# A Three-Helix Minibinder Against a GntR-Family Transcriptional Regulator

## The Starting Design and Its Footprint

The target was a GntR-family transcriptional regulator from Pseudomonadota, a family that typically binds DNA through an N-terminal winged-helix domain. The starting binder was a minibinder with three helices. Every structure and every effect on binding described here was computed, none was measured, and whether any of these designs truly binds is unknown.

Target sequence: MPEMLLSQRSRICYTFSMTTESHLLRAKGTALHQQIFLVLRDGIIQGLYAPGTALPKEEALVKLFGVARATVRRALADLEAEGLVQRRHGSGTFVRANLSTGANIASLSFVDELRQNAQTTDVQVITVETVAPPPWVSAVMQIPREDLAVRAVRMRLLGKTPAMLTEAWVRRDAAVGVTAATLKKHAMYKIVMAHGVEFGRVVQEISAESADPYKAGLLHCELSTALIRLTRLMHDKGGRPVMHVTAHMLPQHSRILMEIPGDAIDTLSAGHIVHDPLLAETAEPRTKRQQASKKH

Starting binder sequence: SKRERLKKAAKELREMIEEIGSSDDEELAEEKIEFLERLKRRVYRLGRRTDDEEFRDEALGIIFKIFAALINIYEIWF

Predicted complex (target, then binder):
Amino acid sequence: MPEMLLSQRSRICYTFSMTTESHLLRAKGTALHQQIFLVLRDGIIQGLYAPGTALPKEEALVKLFGVARATVRRALADLEAEGLVQRRHGSGTFVRANLSTGANIASLSFVDELRQNAQTTDVQVITVETVAPPPWVSAVMQIPREDLAVRAVRMRLLGKTPAMLTEAWVRRDAAVGVTAATLKKHAMYKIVMAHGVEFGRVVQEISAESADPYKAGLLHCELSTALIRLTRLMHDKGGRPVMHVTAHMLPQHSRILMEIPGDAIDTLSAGHIVHDPLLAETAEPRTKRQQASKKH
Amino acid sequence: SKRERLKKAAKELREMIEEIGSSDDEELAEEKIEFLERLKRRVYRLGRRTDDEEFRDEALGIIFKIFAALINIYEIWF
């Protein structure tokens, strides 16, 4: 017991010494090829190299960075693997023409960004079930205590990497077309609309949450990793809650991008930031994490 | 020449960035990070405005040094 505790602290402090060579050499001694990767990626994102144009030749990068050619080649291969560039043998490395950059934020709408991400992601349907919801869902969706609702859980992947975990609760009478097959192909709101629901008011909330064991396992992250949380409570035209969706995202793989016109930059025009106990009563706070853990 | 002056100024700037990143003053770490981030944004702005390939390459070299300095500050002090 004490040795295990000391071993963990010594491994962190000793790993600062030793893992400066392996683990902290990845973090501290960030491999030189990864440093070059980050610089080049940032240059692409920041618009130093426009979509469709060439990066400097390998020889120029070797000279600029003062590193071995193999190090540059590794960084360029990583950029290509991430879909930022296309290598053309004998001609050089080119920024992909369809790439969004930081300089294009105002010209690239939120919808276009979502469209691009959907085109490059796969969907894994984890669960679709008709069950009695937990009390917080029943309250938020105004479902009688013992009535059933449809629960659907999906993972959206970038290649083989988990990027976004969604949990949806759908009122049973609105869930007619919700199946594993349709969920693999279509967004939940489209399935629900195709079967007769017209959405009215949507309440959206953005917050953060520490990963519990269930989310950490599914998202392939460490326990307590900070997750971006997006919720939507969607109502029909009559004001009845129809669907509640929670998305959890890893910040290193996903971001929420919004365009706000310059004449509407105050927080009232872009949504409300809430600091009071009312938000705590209407949100899914730490109690939800405790209840989610018990669902295992 | 104009290109020689650019290369000399870039070299001096890279040396300054390296010195900031290797400074022992732990108390100024946040100030150094903020300065380097501001410098990075300015370098990108200048690099985007040019169609001179050599100037853009020098800007990339400066960005590399800024990243190295930031990484060094984060790894040593944070």
């Amino acid at each position: 017991m004490p040795e295990m505790l000391l071993s963990q602290r010594s491994r962190i402090c000793y790993t600062f010494s030793m893992t400066t060579e392996s683990h902290l050499l990845r973090a501290k001694g960030t491999a030189l090829h990864q440093q070059i990767f980050l610089v080049l990626r940032d240059g692409i994102i920041q618009g130093l190299y426009a979509p469709g144009t060439a990066l400097p030749k390998e020889e120029a990068l070797v000279k600029l960075f003062g590193v071995a050619r193999a190090t540059v080649r590794r960084a360029l291969a990583d950029l290509e693997a991430e879909g930022l560039v296309q290598r053309r043998h004998g001609s050089g490395t080119f920024v992909r023409a369809n790439l969004s950059t930081g300089a294009n934020i105002a010209s690239l709408s939120f919808v276009d960004e979502l469209r691009q991400n959907a085109q490059t992601t796969d969907v894994q349907v984890i669960t679709v079930e008709t069950v009695a919801p937990p009390p917080w869902v029943s309250a938020v969706m105004q479902i009688p205590r013992e009535d059933l609702a449809v629960r659907a859980v999906r993972m959206r992947l970038l290649g083989k990497t988990p990027a976004m975990l969604t949990e949806a609760w759908v009122r049973r009478d609105a869930a007619v077309g919700v199946t594993a097959a349709t969920l693999k192909k279509h967004a939940m709101y489209k399935i629900v609309m195709a079967h007769g629901v017209e959405f009215g008011r949507v309440v959206q909330e953005i917050s953060a949450e520490s990963a519990d064991p269930y989310k950490a396992g599914l998202l392939h992250c460490e326990l307590s990793t900070a997750l971006i949380r997006l919720t939507r409570l969607m109502h029909d035209k009559g004001g009845r809650p129809v669907m509640h969706v929670t998305a959890h995202m890893l910040p290193q793989h996903s971001r929420i991008l919004m365009e706000i016109p310059g004449d509407a930059i105050d927080t009232l025009s872009a949504g409300h930031i809430v600091h009071d106990p009312l938000l705590a009563e209407t949100a899914e706070p730490r109690t939800k994490r405790q209840q989610a853990s018990k669902k295992h | 020449s104009k290109r020689e002056r650019l290369k000399k100024a870039a070299k001096e700037l890279r040396e300054m960035i390296e010195e900031i990143g290797s400074s022992d003053d732990e108390e100024l770490a946040e100030e150094k990070i903020e300065f380097l981030e501001r410098l990075k944004r300015r370098v990108y702005r200048l690099g985007r405005r040019t169609d001179d390939e050599e100037f853009r390459d020098e800007a990339l070299g400066i960005i590399f040094k800024i990243f190295a300095a930031l990484i060094n500050i984060y790894e040593i002090w944070f």

Helices 2 and 3 of the binder carried most of the modelled interface. On helix 2, binder Lys40 formed a salt bridge with target Asp42, Tyr44 lay over target Asp42, Gly43, Gln46 and Leu48, and Arg48 hydrogen-bonded to the backbone of target Gln46. On helix 3, Arg56 and Asp57 met the target loop around Leu48, Tyr49 and Pro56. Leu60, Phe64 and Phe67 covered a largely hydrophobic surface that included target Val39 and Phe65, and Glu75 reached target residues 27 to 30. Each variant below was built on the incumbent, the best design so far.

## Helices 2 and 3 Against Target Residues 35 to 56

The first variant combined p.Gly47Ile and p.Asp57Leu. Binder Gly47, on helix 2, only grazed target Leu48, while Asp57, on helix 3, hydrogen-bonded to target Tyr49 and touched Pro56. Scored together, the pair drew a predicted verdict of large loss, and the starting design remained the incumbent. Ile47 now lay against target Leu48, and Leu57 touched Pro56 and Ala60 without the hydrogen bond to Tyr49. The contacts did not show which mutation was responsible.

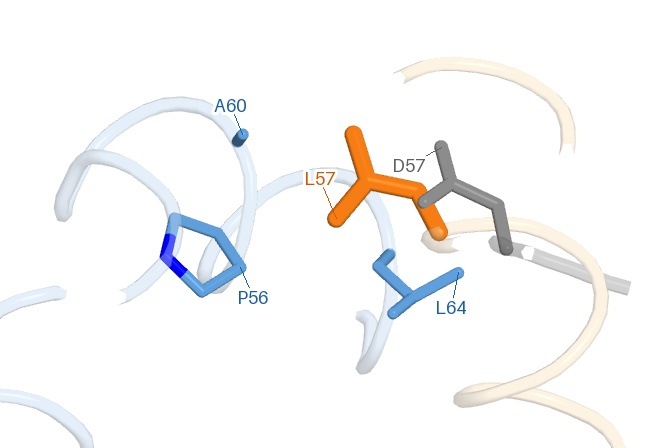
Close-up of p.Asp57Leu near target Pro56, Ala60 and Leu64, with the old side chain in gray, the new one in orange and the target's residues in blue. Dashes in these pictures mark polar contacts in a single prediction; the text follows the consensus of the predictions, so the two can differ.

The second variant paired p.Tyr44Phe with p.Phe67Gln. Binder Tyr44 hydrogen-bonded to target Asp42 and the backbone of Gly43; binder Phe67, on helix 3, touched target Leu38, Val39 and Asp42. Under these two mutations, the interface with the target was predicted to become stronger, and both were carried forward. Phe44 kept its predecessor's packing but not its hydrogen bonds, while Gln67 hydrogen-bonded to the backbone of target Gln35 and Val39. The new polar contacts may have helped, though the two mutations were not separated.

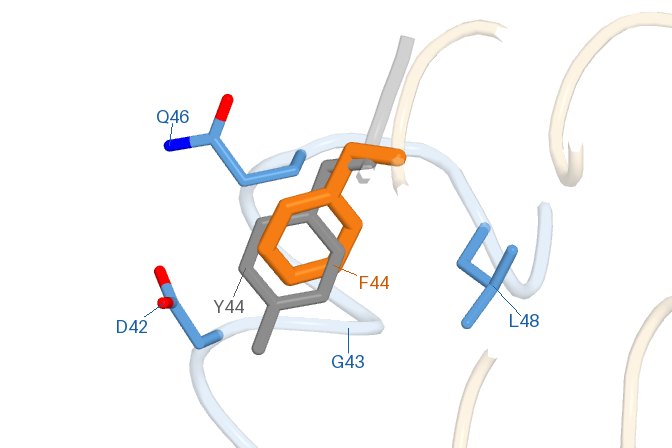
Close-up of p.Tyr44Phe beside target Asp42, Gly43, Gln46 and Leu48.

The next variant carried p.Gly21Tyr, p.Phe64Val, p.Gln67Leu and p.Ile71Val. Loop residue Gly21 was only close to target Tyr14. On helix 3, Phe64 covered target Gln35, Ile36, Val39 and Phe65, Gln67 held its backbone hydrogen bonds, and Ile71 touched Ala27 and Gln35. Computed for this set: much weaker binding to the target, so the incumbent stood. Val64 kept only Phe65, and Leu67 touched Val39 and Phe110 without hydrogen bonds. A smaller side chain at 64 and a nonpolar one at 67 plausibly both cost something.

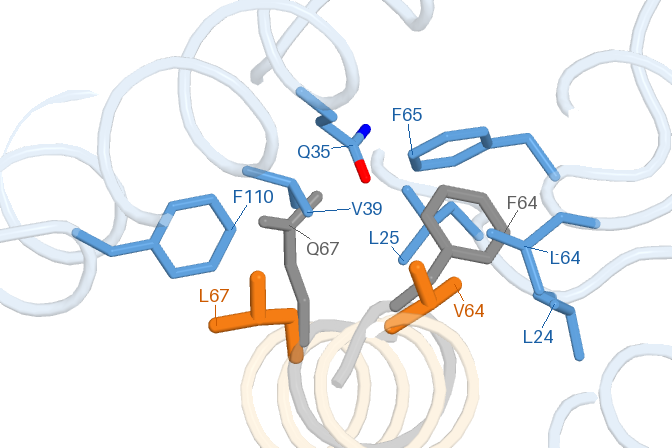
Close-up of p.Phe64Val and p.Gln67Leu among target residues including Gln35, Val39 and Phe65.

Another variant joined p.Ile20Val, p.Arg48Ser, p.Ala68Asp and p.Leu70Asp. Binder Arg48 hydrogen-bonded to the backbone of target Gln46 and lay on Gly47; Ala68, on helix 3, touched target Leu25; Ile20 and Leu70 made no lasting contact. Against the incumbent, this substitution set was predicted to underperform by a wide margin and was dropped. Ser48 was left with only marginal contacts, and Asp68 no longer covered Leu25. The short serine probably could not replace arginine's reach, but the aspartates may also have contributed.

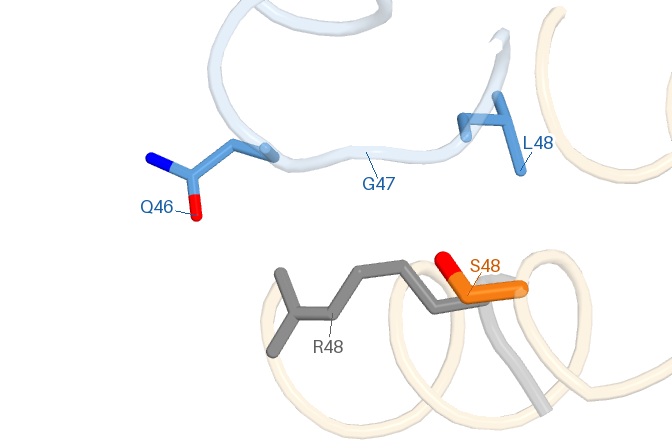
Close-up of p.Arg48Ser near target Gln46, Gly47 and Leu48.

## The Tyr49–Pro56 Loop and the Val39 Surface

The following variant combined p.Ser1Gly, at a terminus away from the target, with p.Asp57Met, which replaced the residue bonded to target Tyr49. Scored in the model, the pair received a neutral verdict, and the incumbent was kept. Met57 touched target Pro56, Ala60 and Leu64 but lost the hydrogen bond. Added hydrophobic contact may have offset that loss, which suggests that the bond was not indispensable.

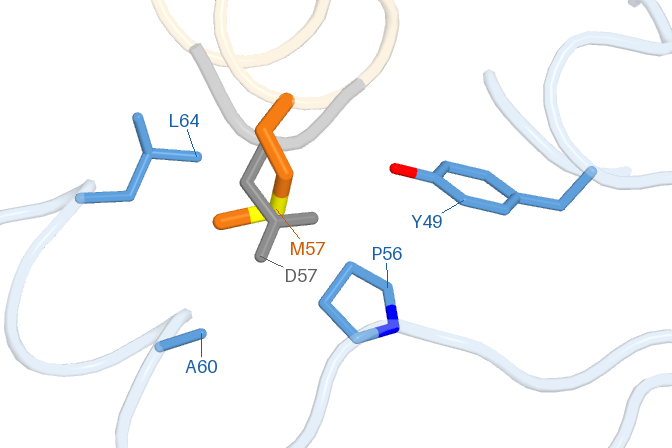
Close-up of p.Asp57Met near target Tyr49, Pro56, Ala60 and Leu64.

Next came p.Asp24Glu, p.Arg56Tyr, p.Phe64Met and p.Glu75Phe. Loop residue Asp24 was marginal, near target Ser10. Arg56 lay on target Leu48 and Tyr49, Phe64 covered the Val39 surface, and Glu75 hydrogen-bonded to the backbone of Lys28 and Gly29. Under these mutations, the interface was predicted to become far weaker, and none was retained. The model gave no reliable placement for the complex, so new contacts could not be read. Losing charge at both 56 and 75 may have mattered.

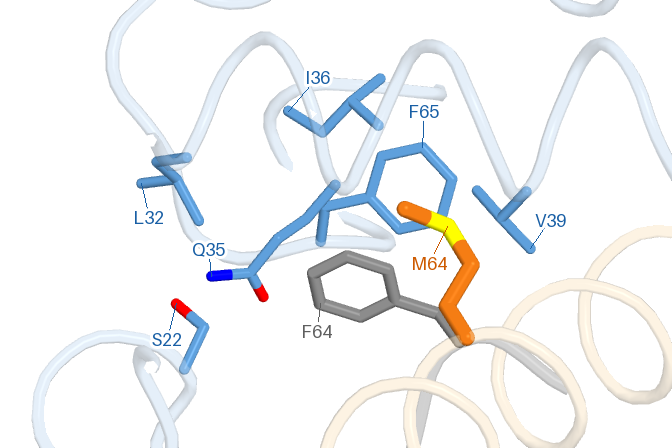
Close-up of p.Phe64Met, laid onto the earlier design's pose, with target residues including Gln35, Ile36, Val39 and Phe65.

A further variant held p.Glu37Arg, p.Phe44Asn, p.Asn72His and p.Phe78Met. Phe44 covered target Asp42, Gly43, Gln46 and Leu48, Asn72 sat at the edge of Leu25, and Glu37 and Phe78 lay off the interface. Computed for this set: much weaker binding to the target, leaving the incumbent in place. His72 gained contact with target Leu24, but Asn44 kept only slight contact with its former neighbours. Replacing an aromatic ring with a small polar group probably hurt.

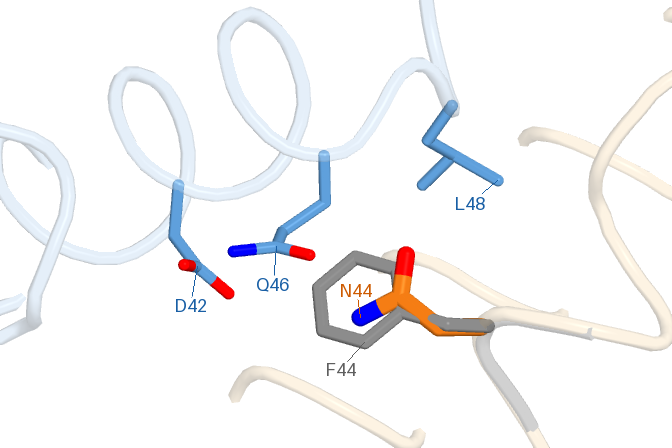
Close-up of p.Phe44Asn near target Asp42, Gln46 and Leu48.

The variant after that paired p.Asp24Leu with p.Gln67Tyr, replacing the marginal loop residue and the glutamine bonded to the backbone of target Gln35 and Val39. Against the incumbent, this set was predicted to match it, so neither mutation was adopted. Tyr67 touched target Leu38, Val39 and Asp42 and hydrogen-bonded to Asp42. These contacts may have compensated for those glutamine gave up.

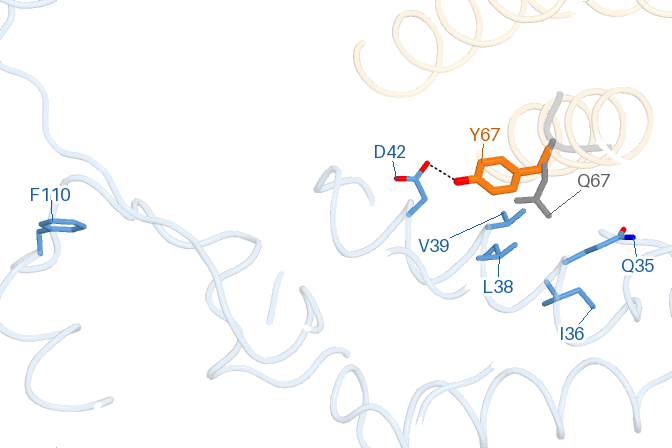
Close-up of p.Gln67Tyr among target residues including Gln35, Leu38, Val39 and Asp42.

## Arg48, the Outer Helix Faces and the Central Leucine

The next pair was p.Glu30Asp, on helix 2 away from the target, and p.Arg48Met, at the residue bonded to the backbone of target Gln46. Scored together, they drew a predicted verdict of loss, plain rather than large, and the incumbent survived. Met48 touched target Gly47 and Leu48 but made no hydrogen bond. An uncharged, nonpolar side chain probably could not stand in for arginine.

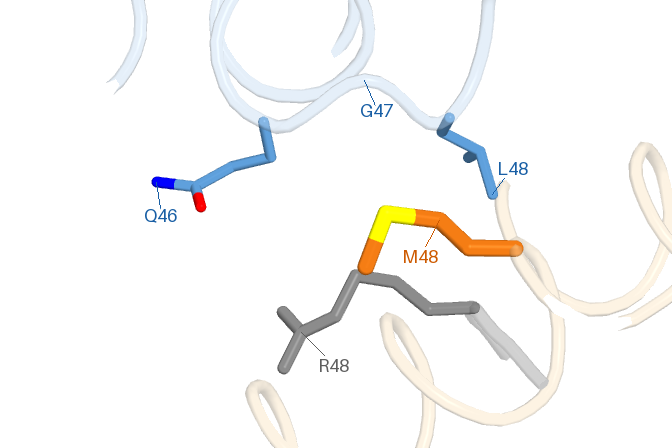
Close-up of p.Arg48Met near target Gln46, Gly47 and Leu48.

The same p.Glu30Asp then appeared with p.Leu70Ile, on helix 3; neither original residue had a lasting target contact. Under this pair, the interface was predicted to become neither stronger nor weaker, and the incumbent was unchanged. The new residues did not touch the target either, which fits the result. It also made Arg48Met the likelier source of the preceding loss.

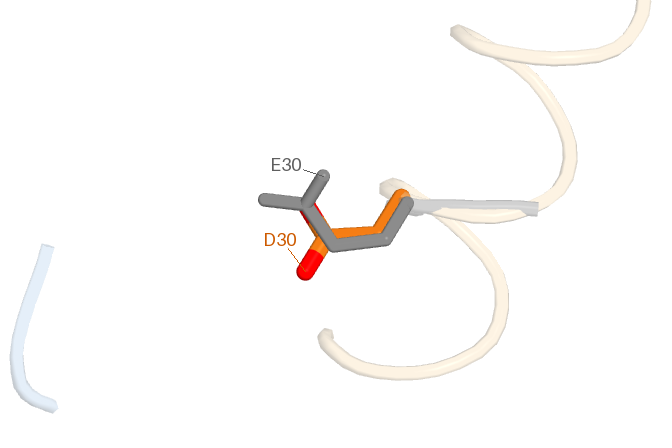
Close-up of p.Glu30Asp, with no target residue close enough to be drawn.

Another variant carried p.Glu30Trp, p.Phe44Arg, p.Arg56Tyr and p.Ile76His. Glu30 lay off the interface, Phe44 and Arg56 held their places around target Leu48, and Ile76, on helix 3, touched target Cys13. Computed for this set: much weaker binding to the target, and nothing was carried forward. With no dependable pose, the new contacts were unknown. Putting a charge where an aromatic ring had packed was one plausible cause among several.

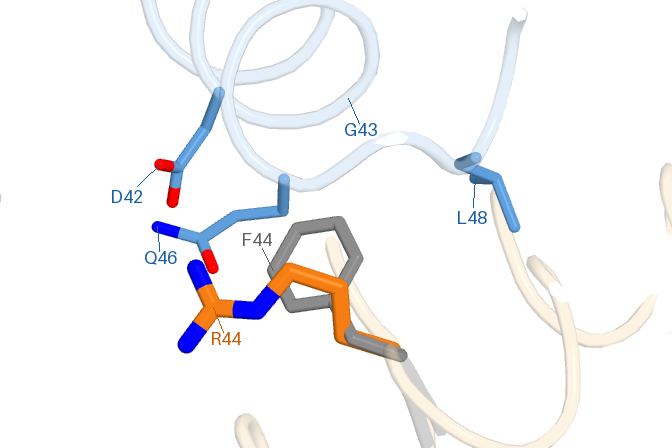
Close-up of p.Phe44Arg, laid onto the earlier design's pose, near target Asp42, Gly43, Gln46 and Leu48.

The next variant combined p.Glu37Thr, off the interface, with p.Leu60Tyr. Binder Leu60, on helix 3, was surrounded by target Leu40, Leu48, Tyr49, Leu64 and Phe65. Against the incumbent, the set was predicted to underperform badly and was rejected. The model again offered no trustworthy arrangement. Tyrosine is bulkier and more polar than leucine, and may not have suited this enclosed hydrophobic site.

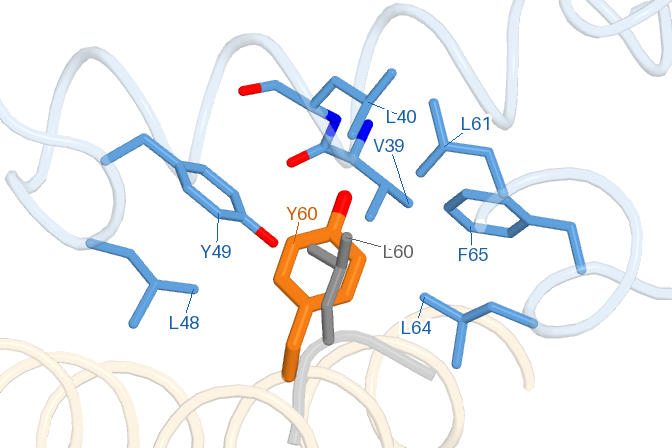
Close-up of p.Leu60Tyr among target residues including Leu40, Leu48, Tyr49, Leu64 and Phe65.

## Position 56 and the Hydrophobic Centre

The following variant carried p.Gly21Asp, p.Ser22Gly, p.Arg56Lys and p.Ile63Ala. Gly21 was marginal and Ser22 free of the target; Arg56 lay on target Leu48 and Tyr49, and Ile63, on helix 3, touched Val39. Scored as a set, the four drew a predicted verdict of gain, and all were carried forward. Lys56 kept both neighbours and added a hydrogen bond to the backbone of target Leu48. Ala63 nearly lost Val39, which Leu60 now touched. The retained positive charge and added bond may have helped, but no single mutation could be credited.

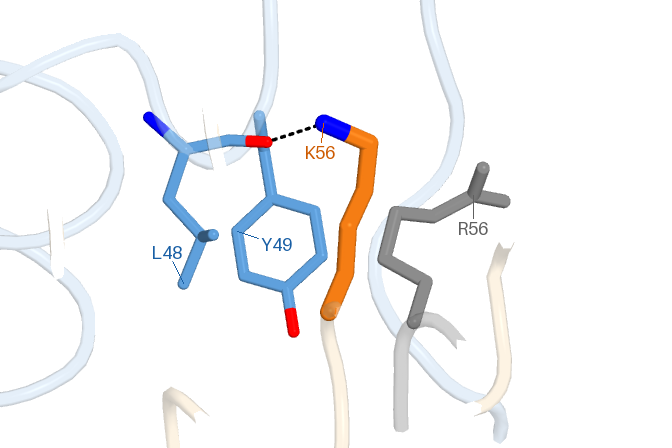
Close-up of p.Arg56Lys beside target Leu48 and Tyr49.

Next came p.Glu15His, p.Glu18Met, p.Lys56Pro and p.Lys65Arg. Only Lys56 touched the target; the others lay off the interface on helices 1 and 3. Under this set, the interface was predicted to become much weaker, and the incumbent held. Pro56 still touched target Leu48 and Tyr49 but lost the hydrogen bond, and Gln67 lost its contacts with Val39. Proline tends to disrupt helices, a likely contributor here.

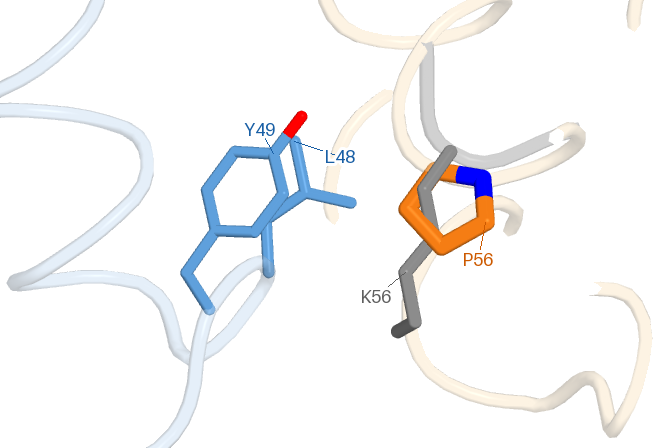
Close-up of p.Lys56Pro beside target Leu48 and Tyr49.

A further variant joined p.Glu19Lys, p.Phe44Trp, p.Leu60Met and p.Asn72Asp. Glu19 was remote and Asn72 marginal, while Phe44 and Leu60 held their central packing positions. Computed for this set: much weaker binding to the target, so all four were discarded. Yet Trp44 gained Val39 and a hydrogen bond to Asp42, and Met60 kept all of leucine's neighbours. The contacts did not explain the loss.

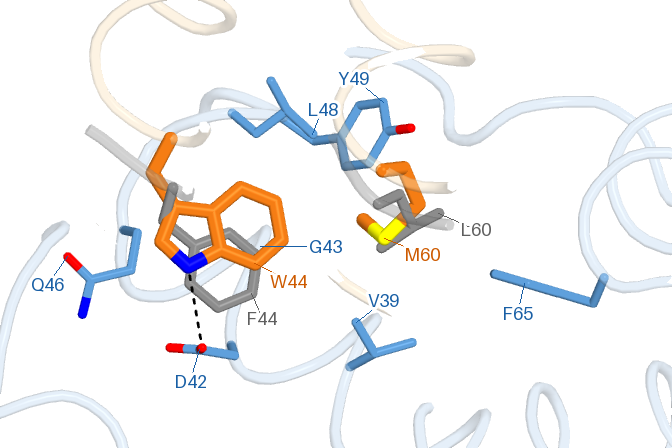
Close-up of p.Leu60Met and p.Phe44Trp among target residues including Val39, Asp42, Gln46, Leu48 and Phe65.

The last variant paired p.Leu60Tyr with p.Ile71Pro, changing the central leucine and the helix 3 residue against target Ala27 and Gln35. Against the incumbent, the set was predicted to underperform by a wide margin. No reliable pose emerged. Tyrosine's bulk and proline's effect on the helix were both plausible causes.

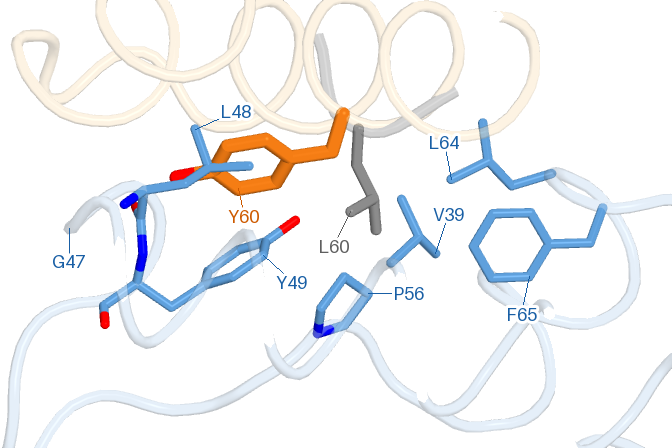
Close-up of p.Leu60Tyr, laid onto the earlier design's pose, with target residues including Val39, Leu48, Tyr49, Leu64 and Phe65.

The overall best was therefore the variant that introduced Lys56. It carried p.Gly21Asp, p.Ser22Gly, p.Tyr44Phe, p.Arg56Lys, p.Ile63Ala and p.Phe67Gln relative to the start, and was predicted to bind better than the starting design.

Final binder sequence: SKRERLKKAAKELREMIEEIDGSDDEELAEEKIEFLERLKRRVFRLGRRTDDEEFKDEALGIAFKIQAALINIYEIWF

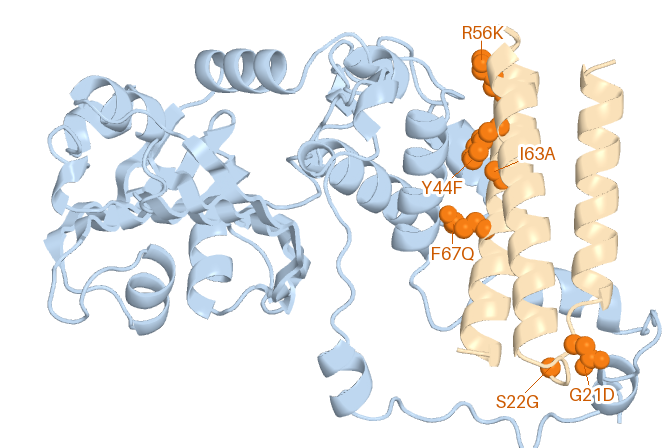
The whole final complex, with the target in pale blue, the binder in pale orange and the side chains that differ from the start as orange spheres.

## What This Target Wants from a Binder

The predictions favored a hydrophobic centre on helix 3 framed by polar and charged contacts. Position 60 favored leucine against target Leu40, Leu48, Tyr49, Leu64 and Phe65: both tyrosine sets and the methionine set fell far behind. Phenylalanine suited position 64, where sets with valine or methionine lost heavily. At position 44, phenylalanine was kept after replacing tyrosine; sets with asparagine, arginine or tryptophan all lost, so neither polarity nor extra aromatic bulk looked promising.

Position 48 favored arginine, whose side chain reached the backbone of target Gln46; serine and methionine both appeared in losing sets, and the evidence against methionine was the clearer. Position 56 favored a long, basic side chain beside target Leu48 and Tyr49, with lysine in the best design and tyrosine or proline only in losing sets. Position 67 accepted glutamine or tyrosine, both able to hydrogen-bond, whereas leucine appeared in a heavy loss. Position 57 was more forgiving: aspartate and methionine scored alike, though leucine came with a large loss. Lys40, paired with target Asp42, was never varied, so its importance remained untested.

The predictions also advised against proline within helix 3 and against reading more contacts as better binding, as the tryptophan variant showed. Because most mutations arrived in company, these preferences are best treated as hypotheses to be tested one residue at a time.